Designing a minibinder for the small subunit of nitrite reductase

How can a small protein cover exposed hydrophobic side chains while satisfying the charges and backbone groups between them? That is the problem posed by this site on the small subunit of bacterial nitrite reductase (NADH).

Target sequence: MTQALKTRENTDIQQWMTVCTVTDIFPNTGVCALVEGQQVAIFRVQTNGEDKVFALSNYDPFSKANVLSRGILGDRQGVIKVASPIYKQNFNLATGECLDDESVSVPSYPVQIVDGNVQIGV

Starting binder, 69 residues: QKPPEEFDEDDKKFMRRAFSNAREQEKKGRPDPGTGISFENFVETHLDKIEDEKSKAFIKELYEEIKSQ

A model of the two together, with the target as the first chain:
């Protein structure tokens, strides 16, 4: 099994792409950005005044629609997640794993805040 | 995993909450950087990908309800 065959884009970050400022995202909500032709859902989670950002594919494989950025954020026993707005499946914001079906996941993306800017690793 | 054959009242409340929140943020001018995705765009591009007719009918009804707000 070789790690070199996962995808070159996912394992070889060439640059950070600024997509918005952190304040463009209301606390505990998500927005969608188009990054290299892919819809990336970006979520802002604010806890104790500290912002964290997470990025997943916007594609929900259960509804076959690009809707995860419209989902409702929450937690399940400490795991921060988003519930898809269509059929309510929950995805781990850090990993993209579906909490309701372990055989399903969505891609996650490197994401960071630098000087108030939200950046996706490409 | 398959969609429910019929949405119960809790399912409808959840979906209504999610779409209403998204619509509110679009009205407040929150950016959706680079995609242009809006509530109208979501319905126009994704509704036909939902194969369950009862679910599709409910989503159409909800869309018209939220659009009128």
């Amino acid at each position: 099994m070789t790690q070199a065959l996962k995808t070159r884009e996912n394992t070889d970050i060439q640059q950070w792409m600024t997509v918005c400022t952190v304040t463009d995202i209301f606390p505990n909500t998500g927005v969608c950005a188009l990054v290299e032709g892919q819809q990336v859902a970006i979520f802002r989670v604010q806890t104790n005044g500290e912002d964290k950002v997470f990025a997943l594919s916007n594609y929900d494989p259960f509804s076959k629609a690009n809707v995860l950025s419209r989902g409702i954020l929450g937690d399940r026993q400490g795991v921060i997640k988003v519930a898809s707005p269509i059929y309510k499946q929950n995805f781990n914001l850090a990993t993209g794993e579906c909490l309701d079906d372990e055989s399903v996941s969505v891609p996650s993306y490197p994401v960071q805040i630098v000087d108030g800017n939200v950046q996706i690793g490409v | 995993q398959k969609p429910p054959e019929e949405f119960d009242e809790d399912d409808k409340k959840f979906m209504r909450r999610a779409f209403s929140n998204a619509r509110e943020q679009e009205k407040k001018g929150r950016p959706d950087p680079g995609t242009g995705i809006s509530f109208e765009n979501f319905v126009e591009t994704h509704l036909d990908k939902i194969e369950d007719e009862k679910s599709k009918a409910f989503i159409k009804e909800l869309y018209e309800e939220i659009k009128s707000q």

All structures and outcomes here are computed, not measured. Each variant changes the incumbent, the best binder so far, and is compared with it.

1. Q: Do F to Y at position 14, F to I at 39 and S to P at 55 damage binding? Binder F14 lies against target I72, A83, P85 and K88, F39 has no steady partner, and S55 grazes target Y87. A: They do; predicted binding suffers. No reliable pose emerges. The added hydroxyl may suit a greasy patch poorly, or proline may disturb helix 3.

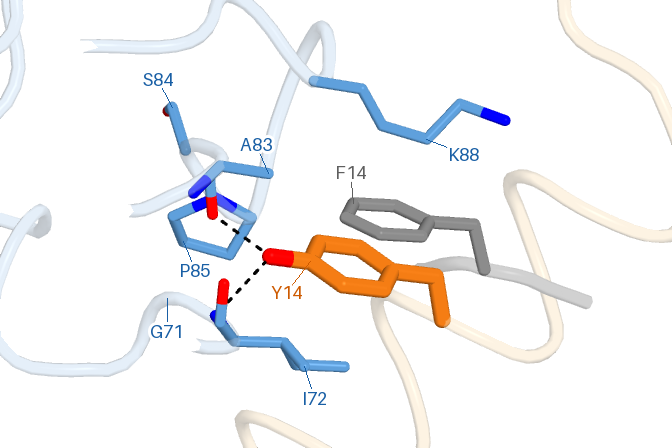
F to Y at position 14, with the old side chain gray, the new one orange, and target residues including I72, P85 and K88 blue. These views use one predicted model apiece and draw its polar contacts as dashes; the text counts only contacts that most of the models share.

2. Q: Keep or cut F to Q at position 7 with F to L at 39? Binder loop residue F7 rests on target Y87, while F39 lacks a regular contact. A: Cut; modelled binding worsens. The pose is uncertain, but glutamine may be too polar to cover the tyrosine ring.

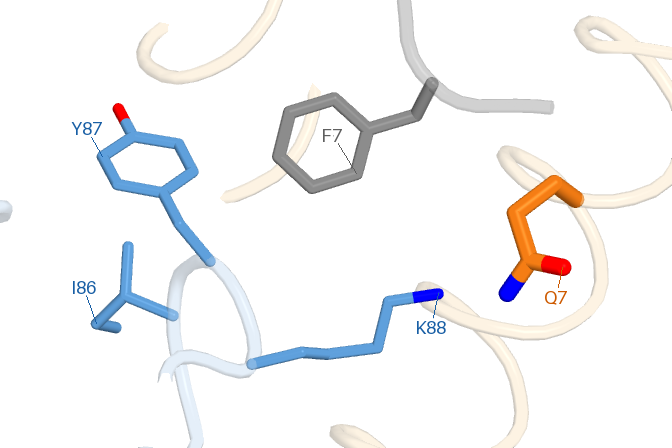
F to Q at position 7, overlaid on the incumbent's pose near target Y87.

3. Q: Do F to L at position 14, F to T at 19 and F to E at 39 loosen the hold? Binder F14 covers the target's I72 patch, F19 meets target P85 and I86, and F39 has no partner. A: Yes, the predicted hold is reduced. There is no dependable pose; removing three rings may weaken both interface and fold.

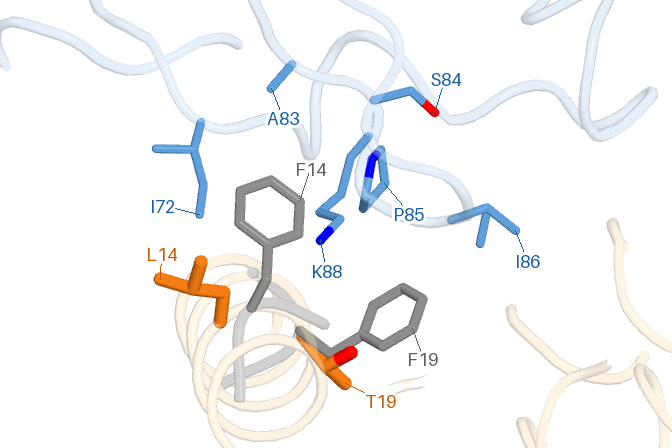
F to L at position 14 and F to T at 19, overlaid near target I72, P85 and I86.

4. Q: With F to L at position 19 and K to Y at 49, does the binder hold as well? Its F19 touches target P85 and I86, and its K49 brushes target S63 and K64. A: No, it is predicted to hold less well. With the placement unresolved, contacts cannot say why.

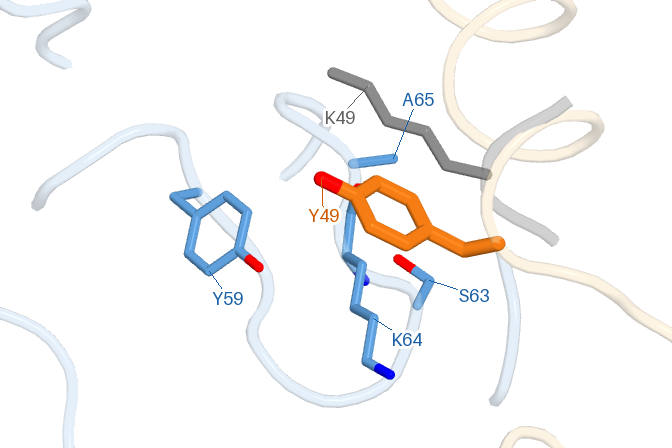
K to Y at position 49, overlaid near target S63 and K64.

5. Q: Should we expect improvement from A to P at position 18 and I to V at 37? Binder A18 sits against target I72 and P85, and I37 skims target Q39 and R70. A: No, expect a steep decline. No convincing pose forms. Proline lacks a backbone hydrogen-bond donor and may disrupt helix 1.

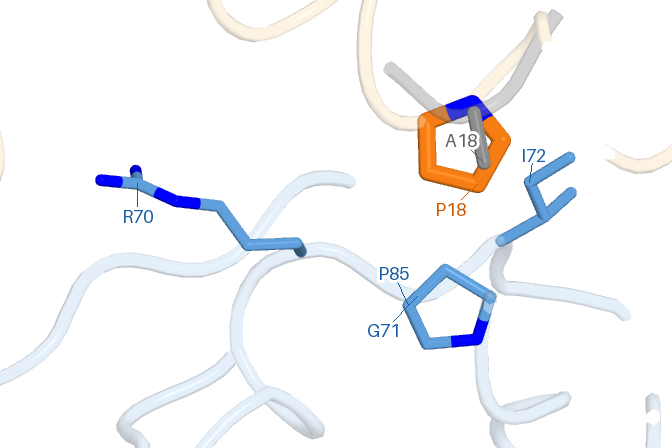
A to P at position 18, overlaid near target I72 and P85.

6. Q: Is binding impaired by M to L at position 15 and D to N at 32? Binder M15 touches target I86, while D32 hydrogen-bonds to the target's C32 backbone and forms a salt bridge with its R70. A: Yes, predicted binding is impaired. The pose is unclear, though neutral asparagine's inability to form a salt bridge may contribute.

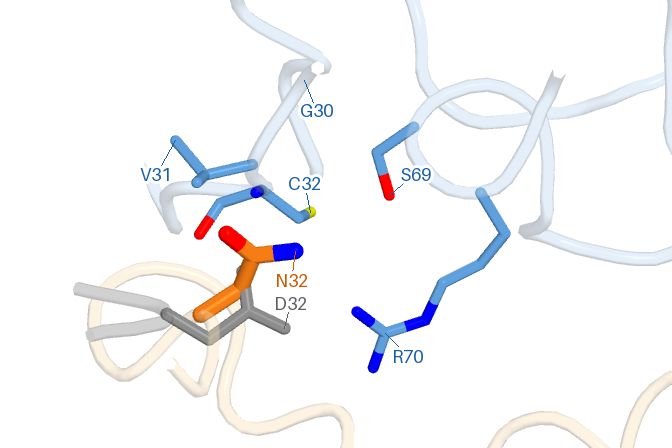
D to N at position 32, overlaid near target C32 and R70.

7. Q: Do F to L at position 7 and S to N at 55 damage binding? Binder F7 leans on target Y87, which S55 only just reaches. A: They don't; predicted binding improves, and this variant replaces the starting design. L7 keeps the contact and N55 has none. Leucine apparently supplies enough hydrophobic surface, but either change could explain the gain.

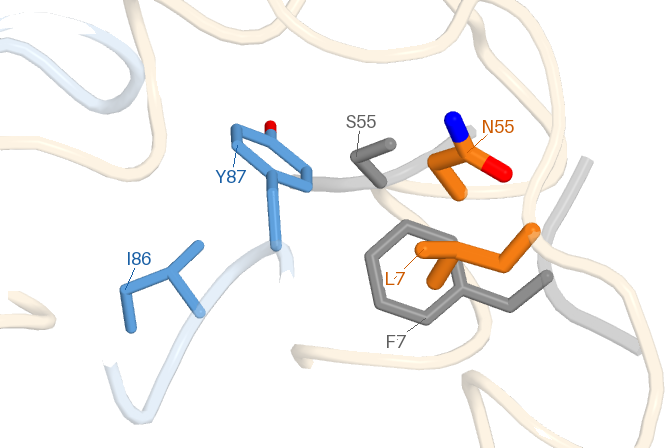
F to L at position 7 and S to N at 55, with target I86 and Y87.

8. Q: Keep or cut R to L at position 30, T to G at 35 and S to T at 38? In this binder loop, R30 touches target F26 and hydrogen-bonds to target D24's backbone, T35 meets target L34, and S38 has no partner. A: Keep all three; modelled binding improves. L30 still touches target D24, while G35 and T38 make no lasting contact. The binder shifts, bringing its Q25 and F42 onto target R70 and its L7 off target Y87. Glycine's flexibility may permit this reseating.

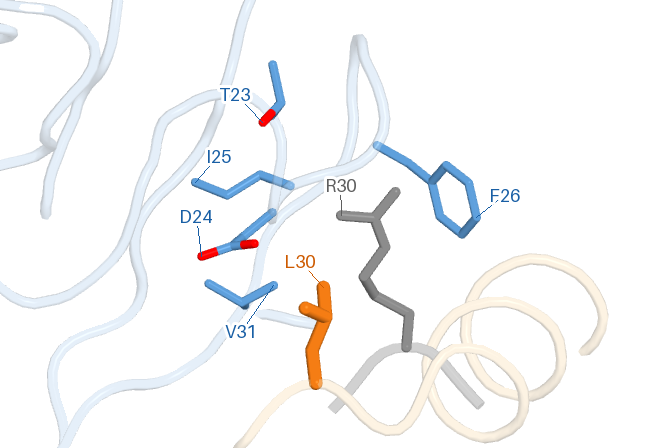
R to L at position 30, with target D24 and F26.

9. Q: Do N to Q at position 21 and P to D at 31 weaken the hold? Binder N21 grazes target T29 and I72, and P31 grazes target C32. A: No, the predicted hold becomes firmer, and both stay. Q21 lies on target T29 and hydrogen-bonds to target G71's backbone, plausibly thanks to its longer reach. D31 has no steady contact.

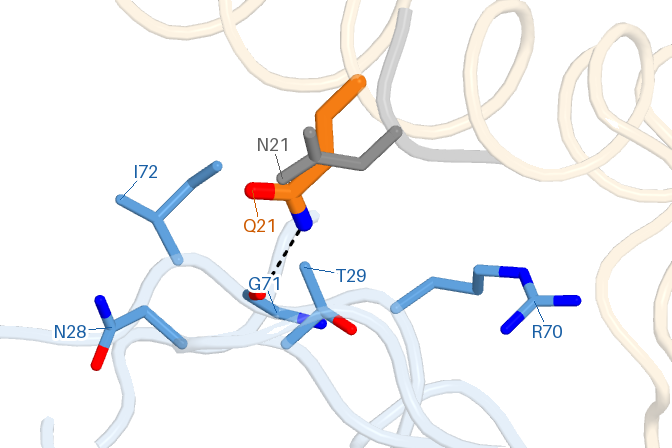
N to Q at position 21, with target T29, G71 and I72.

10. Q: Does the binder hold as well with L to I at position 30, D to K at 31 and K to A at 49? Its L30 touches target F26, D31 is unengaged, and K49 contacts target S63, I86 and Y87. A: Yes, and even better in the prediction, so all three carry forward. I30 and K31 only brush the target, and A49 retains a backbone hydrogen bond to target Y87. The gain may come indirectly, as binder F14, P33 and T45 add contacts with target S84, A33 and V67, respectively.

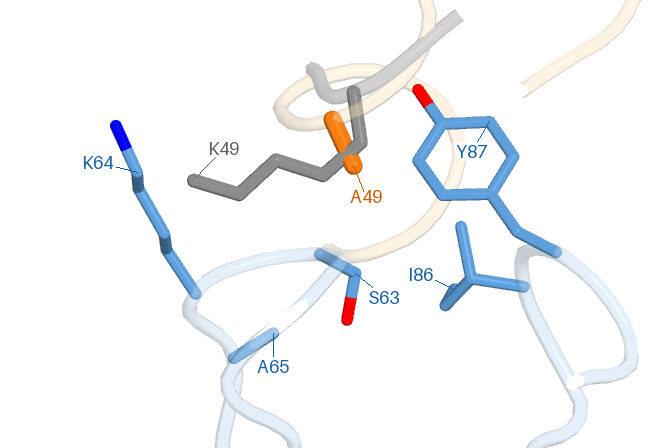
K to A at position 49, with target S63, I86 and Y87.

11. Q: Should D to Q at position 11, F to N at 14 and T to L at 45 help? Binder D11 pairs with target K88's charge, F14 spans the patch around target I72 and P85, and T45 meets target V67. A: No, expect a large decline. No trustworthy pose remains. Losing the ring and the neighbouring salt bridge probably unseats helix 1.

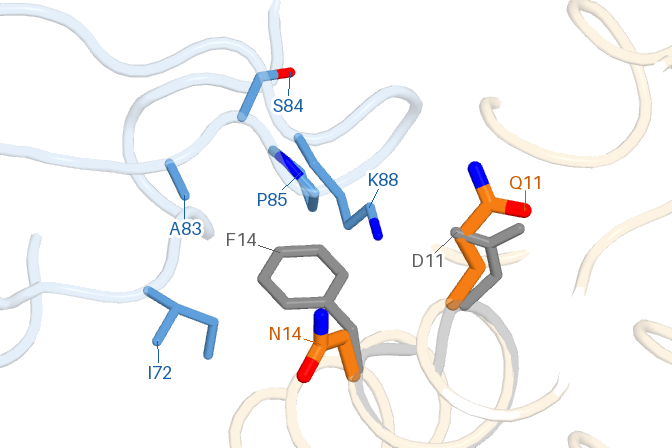
F to N at position 14 and D to Q at 11, overlaid near target I72, P85 and K88.

12. Q: Is binding impaired by D to N at position 11, D to E at 32 and I to H at 37? The aspartates form salt bridges with target K88 and R70, and binder I37 lies against that arginine. A: Yes, modelled binding is impaired. N11 hydrogen-bonds to target K88, E32 rests on target V31, and H37 scarcely reaches target R70. Both salt bridges disappear, a likely cost.

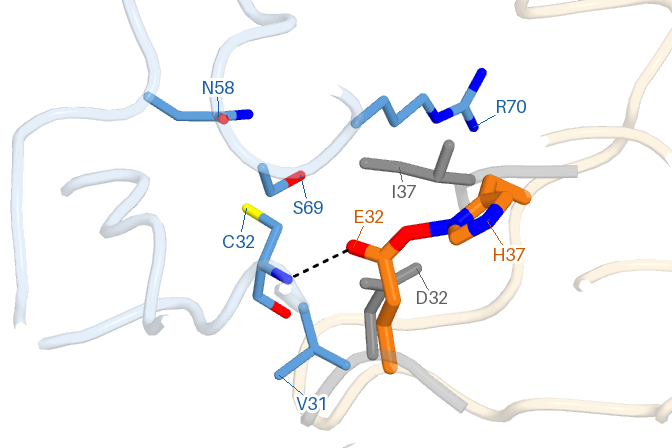
D to E at position 32 and I to H at 37, with target V31, C32 and R70.

13. Q: Do K to P at position 31 and H to D at 46 damage binding? Binder K31 skims target V31, while H46 covers target P85 and I86 and hydrogen-bonds to that proline's backbone. A: They do; predicted binding suffers. In a shifted pose, P31 meets target D24 and D46 hydrogen-bonds to target N66. Aspartate cannot donate to a backbone carbonyl as histidine can, which may explain the move.

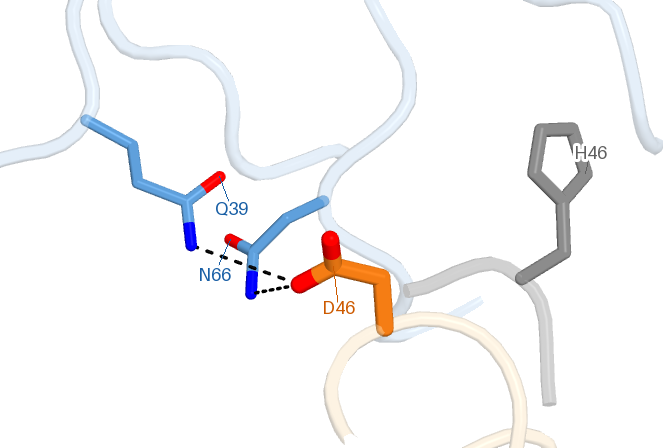
H to D at position 46 near target Q39 and N66, with the old binder overlaid on the new pose.

14. Q: Keep or cut P to V at position 3, D to H at 32 and P to R at 33? Binder P3 touches target Y87, D32 links target C32 and R70, and P33 covers target C20, V31 and A33. A: Cut; computed binding worsens sharply. The pose is unresolved. Histidine cannot replace the negative charge, and arginine probably suits the nonpolar patch badly.

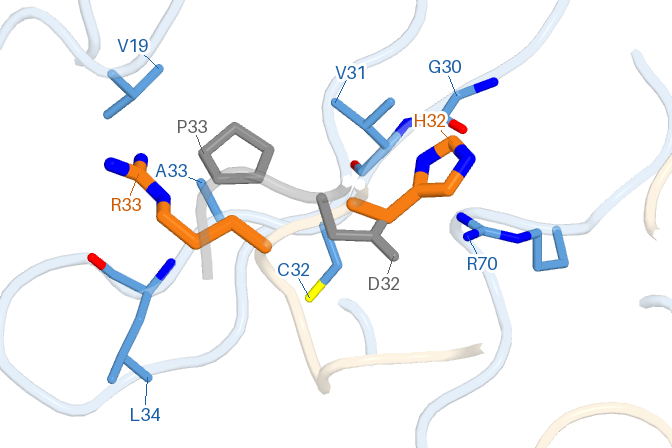
P to R at position 33 and D to H at 32, overlaid near target V31, A33 and R70.

15. Q: Do K to Y at position 28 and F to E at 42 reduce the hold? Binder K28 lies on target F26, and F42 on target R70 and P85. A: Yes, the predicted hold is greatly reduced. The binder shifts, Y28 loses contact, E42 meets target V67, and H46 loses its bond to the target backbone. The phenylalanine may have helped seat helix 2.

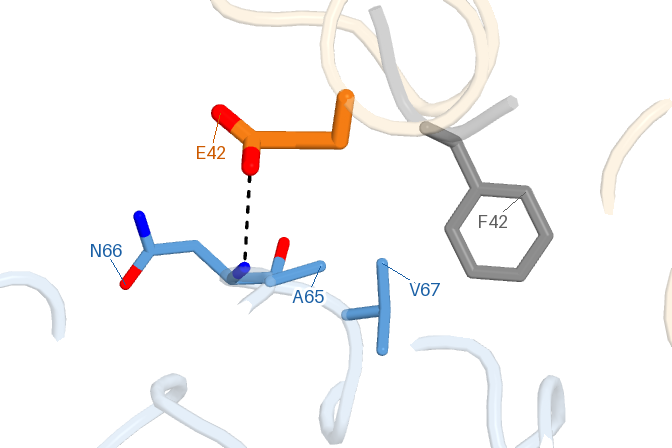
F to E at position 42 near target A65, N66 and V67, with the old binder overlaid on the new pose.

16. Q: Does D to L at position 32, alone, hold as well? The aspartate bonds to target C32's backbone and pairs with target R70. A: No, it is predicted to hold less well. L32 settles on target C20, V31 and A33, and binder P33 loses the first two. Hydrophobic contact apparently cannot repay the lost polar bonds.

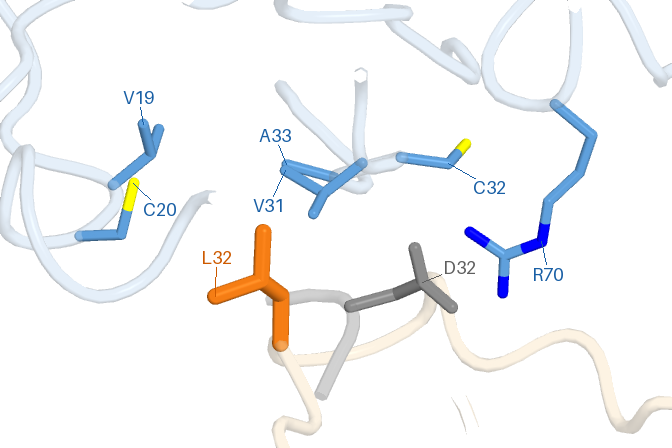
D to L at position 32, with target C20, V31, A33 and R70.

17. Q: Should we expect improvement from P to I at position 33? The proline rests on target C20, V31 and A33. A: Yes, improvement is expected, and this variant becomes the incumbent. I33 keeps those contacts and makes backbone-to-backbone hydrogen bonds with target C32 and L34, while binder G36 gains a backbone bond to target Q39. Isoleucine has the backbone NH that proline lacks, probably helping the loop pair with the target strand.

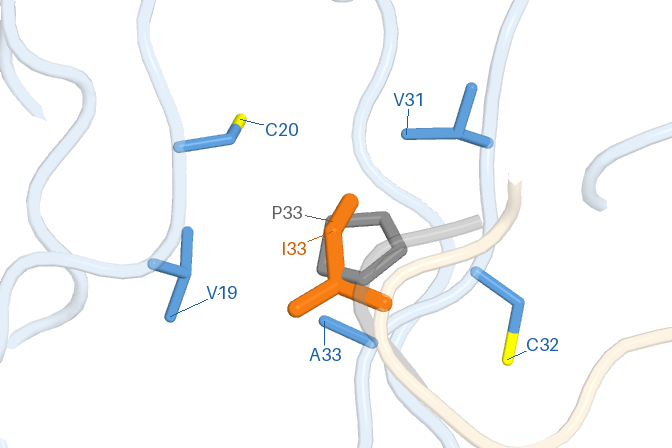
P to I at position 33, with target C20, V31, C32 and A33.

18. Q: Is binding impaired by K to M at position 2, G to W at 34 and H to L at 46? Binder K2 is unengaged, G34 skims target C32, A33 and L34, and H46 bonds to target P85. A: Yes, predicted binding is severely impaired. M2 stays free, W34 covers that strand and target Q39, and L46 meets target V67 and I86. The hydrogen bonds from binder G36 and H46 vanish, perhaps outweighing the added packing.

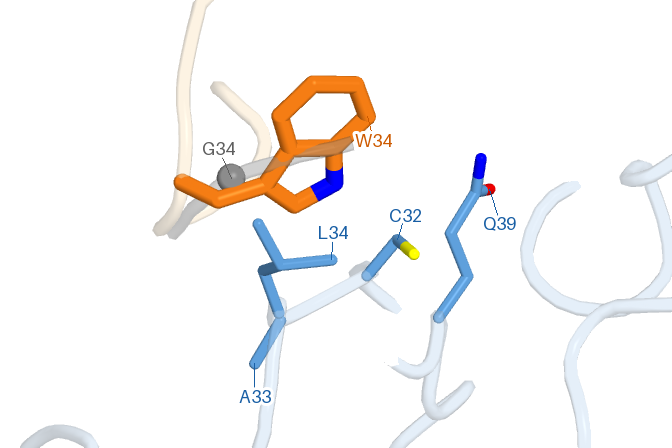
G to W at position 34, with target C32, A33, L34 and Q39.

19. Q: Do Q to H at position 1 and G to I at 34 damage binding? Binder Q1 brushes target F62 and Q89, and G34 lightly touches the target strand. A: They do; modelled binding suffers badly. H1 has no steady partner, I34 presses on target C32, A33 and L34, and binder G36 again loses its bond to target Q39. Bulk here seems to distort the loop.

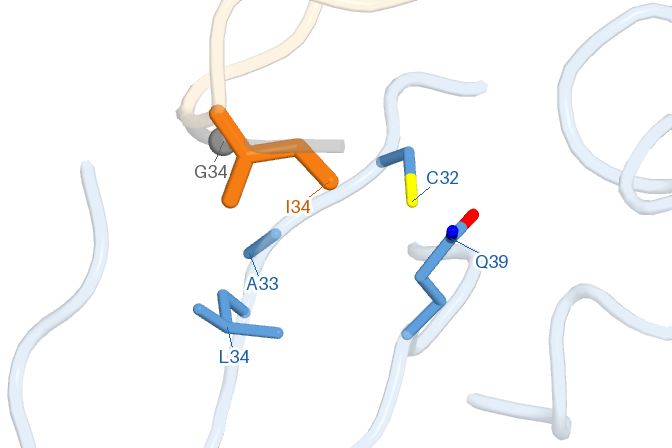
G to I at position 34, with target C32, A33, L34 and Q39.

The best design is variant 17, which also carries the changes accumulated through variants 7 to 10 and is predicted to bind far better than the start.

Final sequence: QKPPEELDEDDKKFMRRAFSQAREQEKKGIKDIGGGITFENFVETHLDAIEDEKNKAFIKELYEEIKSQ

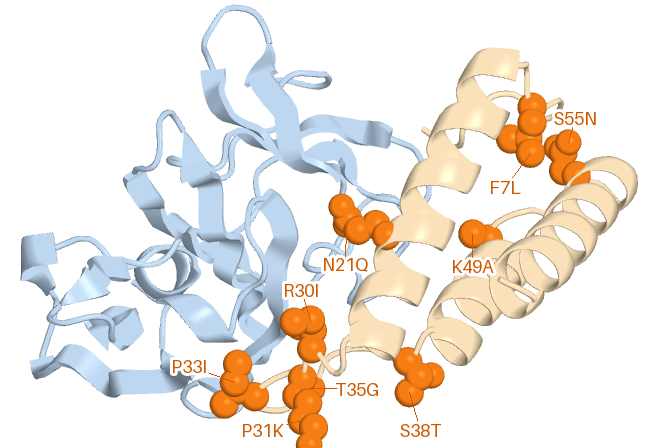
The final complex, with the target pale blue, the binder pale orange, and side chains that differ from the start as orange spheres.

The predictions favor a binder loop that pairs with the target strand around C32. Single changes give the clearest evidence: aspartate at binder position 32 to engage target R70 and the C32 backbone, and isoleucine at 33 for hydrophobic cover with a free backbone NH. Combined changes suggest keeping glycine at 34.

On the helices, where the evidence also comes from combined changes, the predictions favor an acid at 11 for target K88, phenylalanine at 14 and alanine at 18 by target I72, and glutamine at 21 to reach target G71. Around target P85, they favor phenylalanine at 42 and a hydrogen-bond donor such as histidine at 46. They argue against proline within helix 1, polar replacements for the interface phenylalanines, bulk at 34, and trading well-placed polar bonds for extra hydrophobic contact.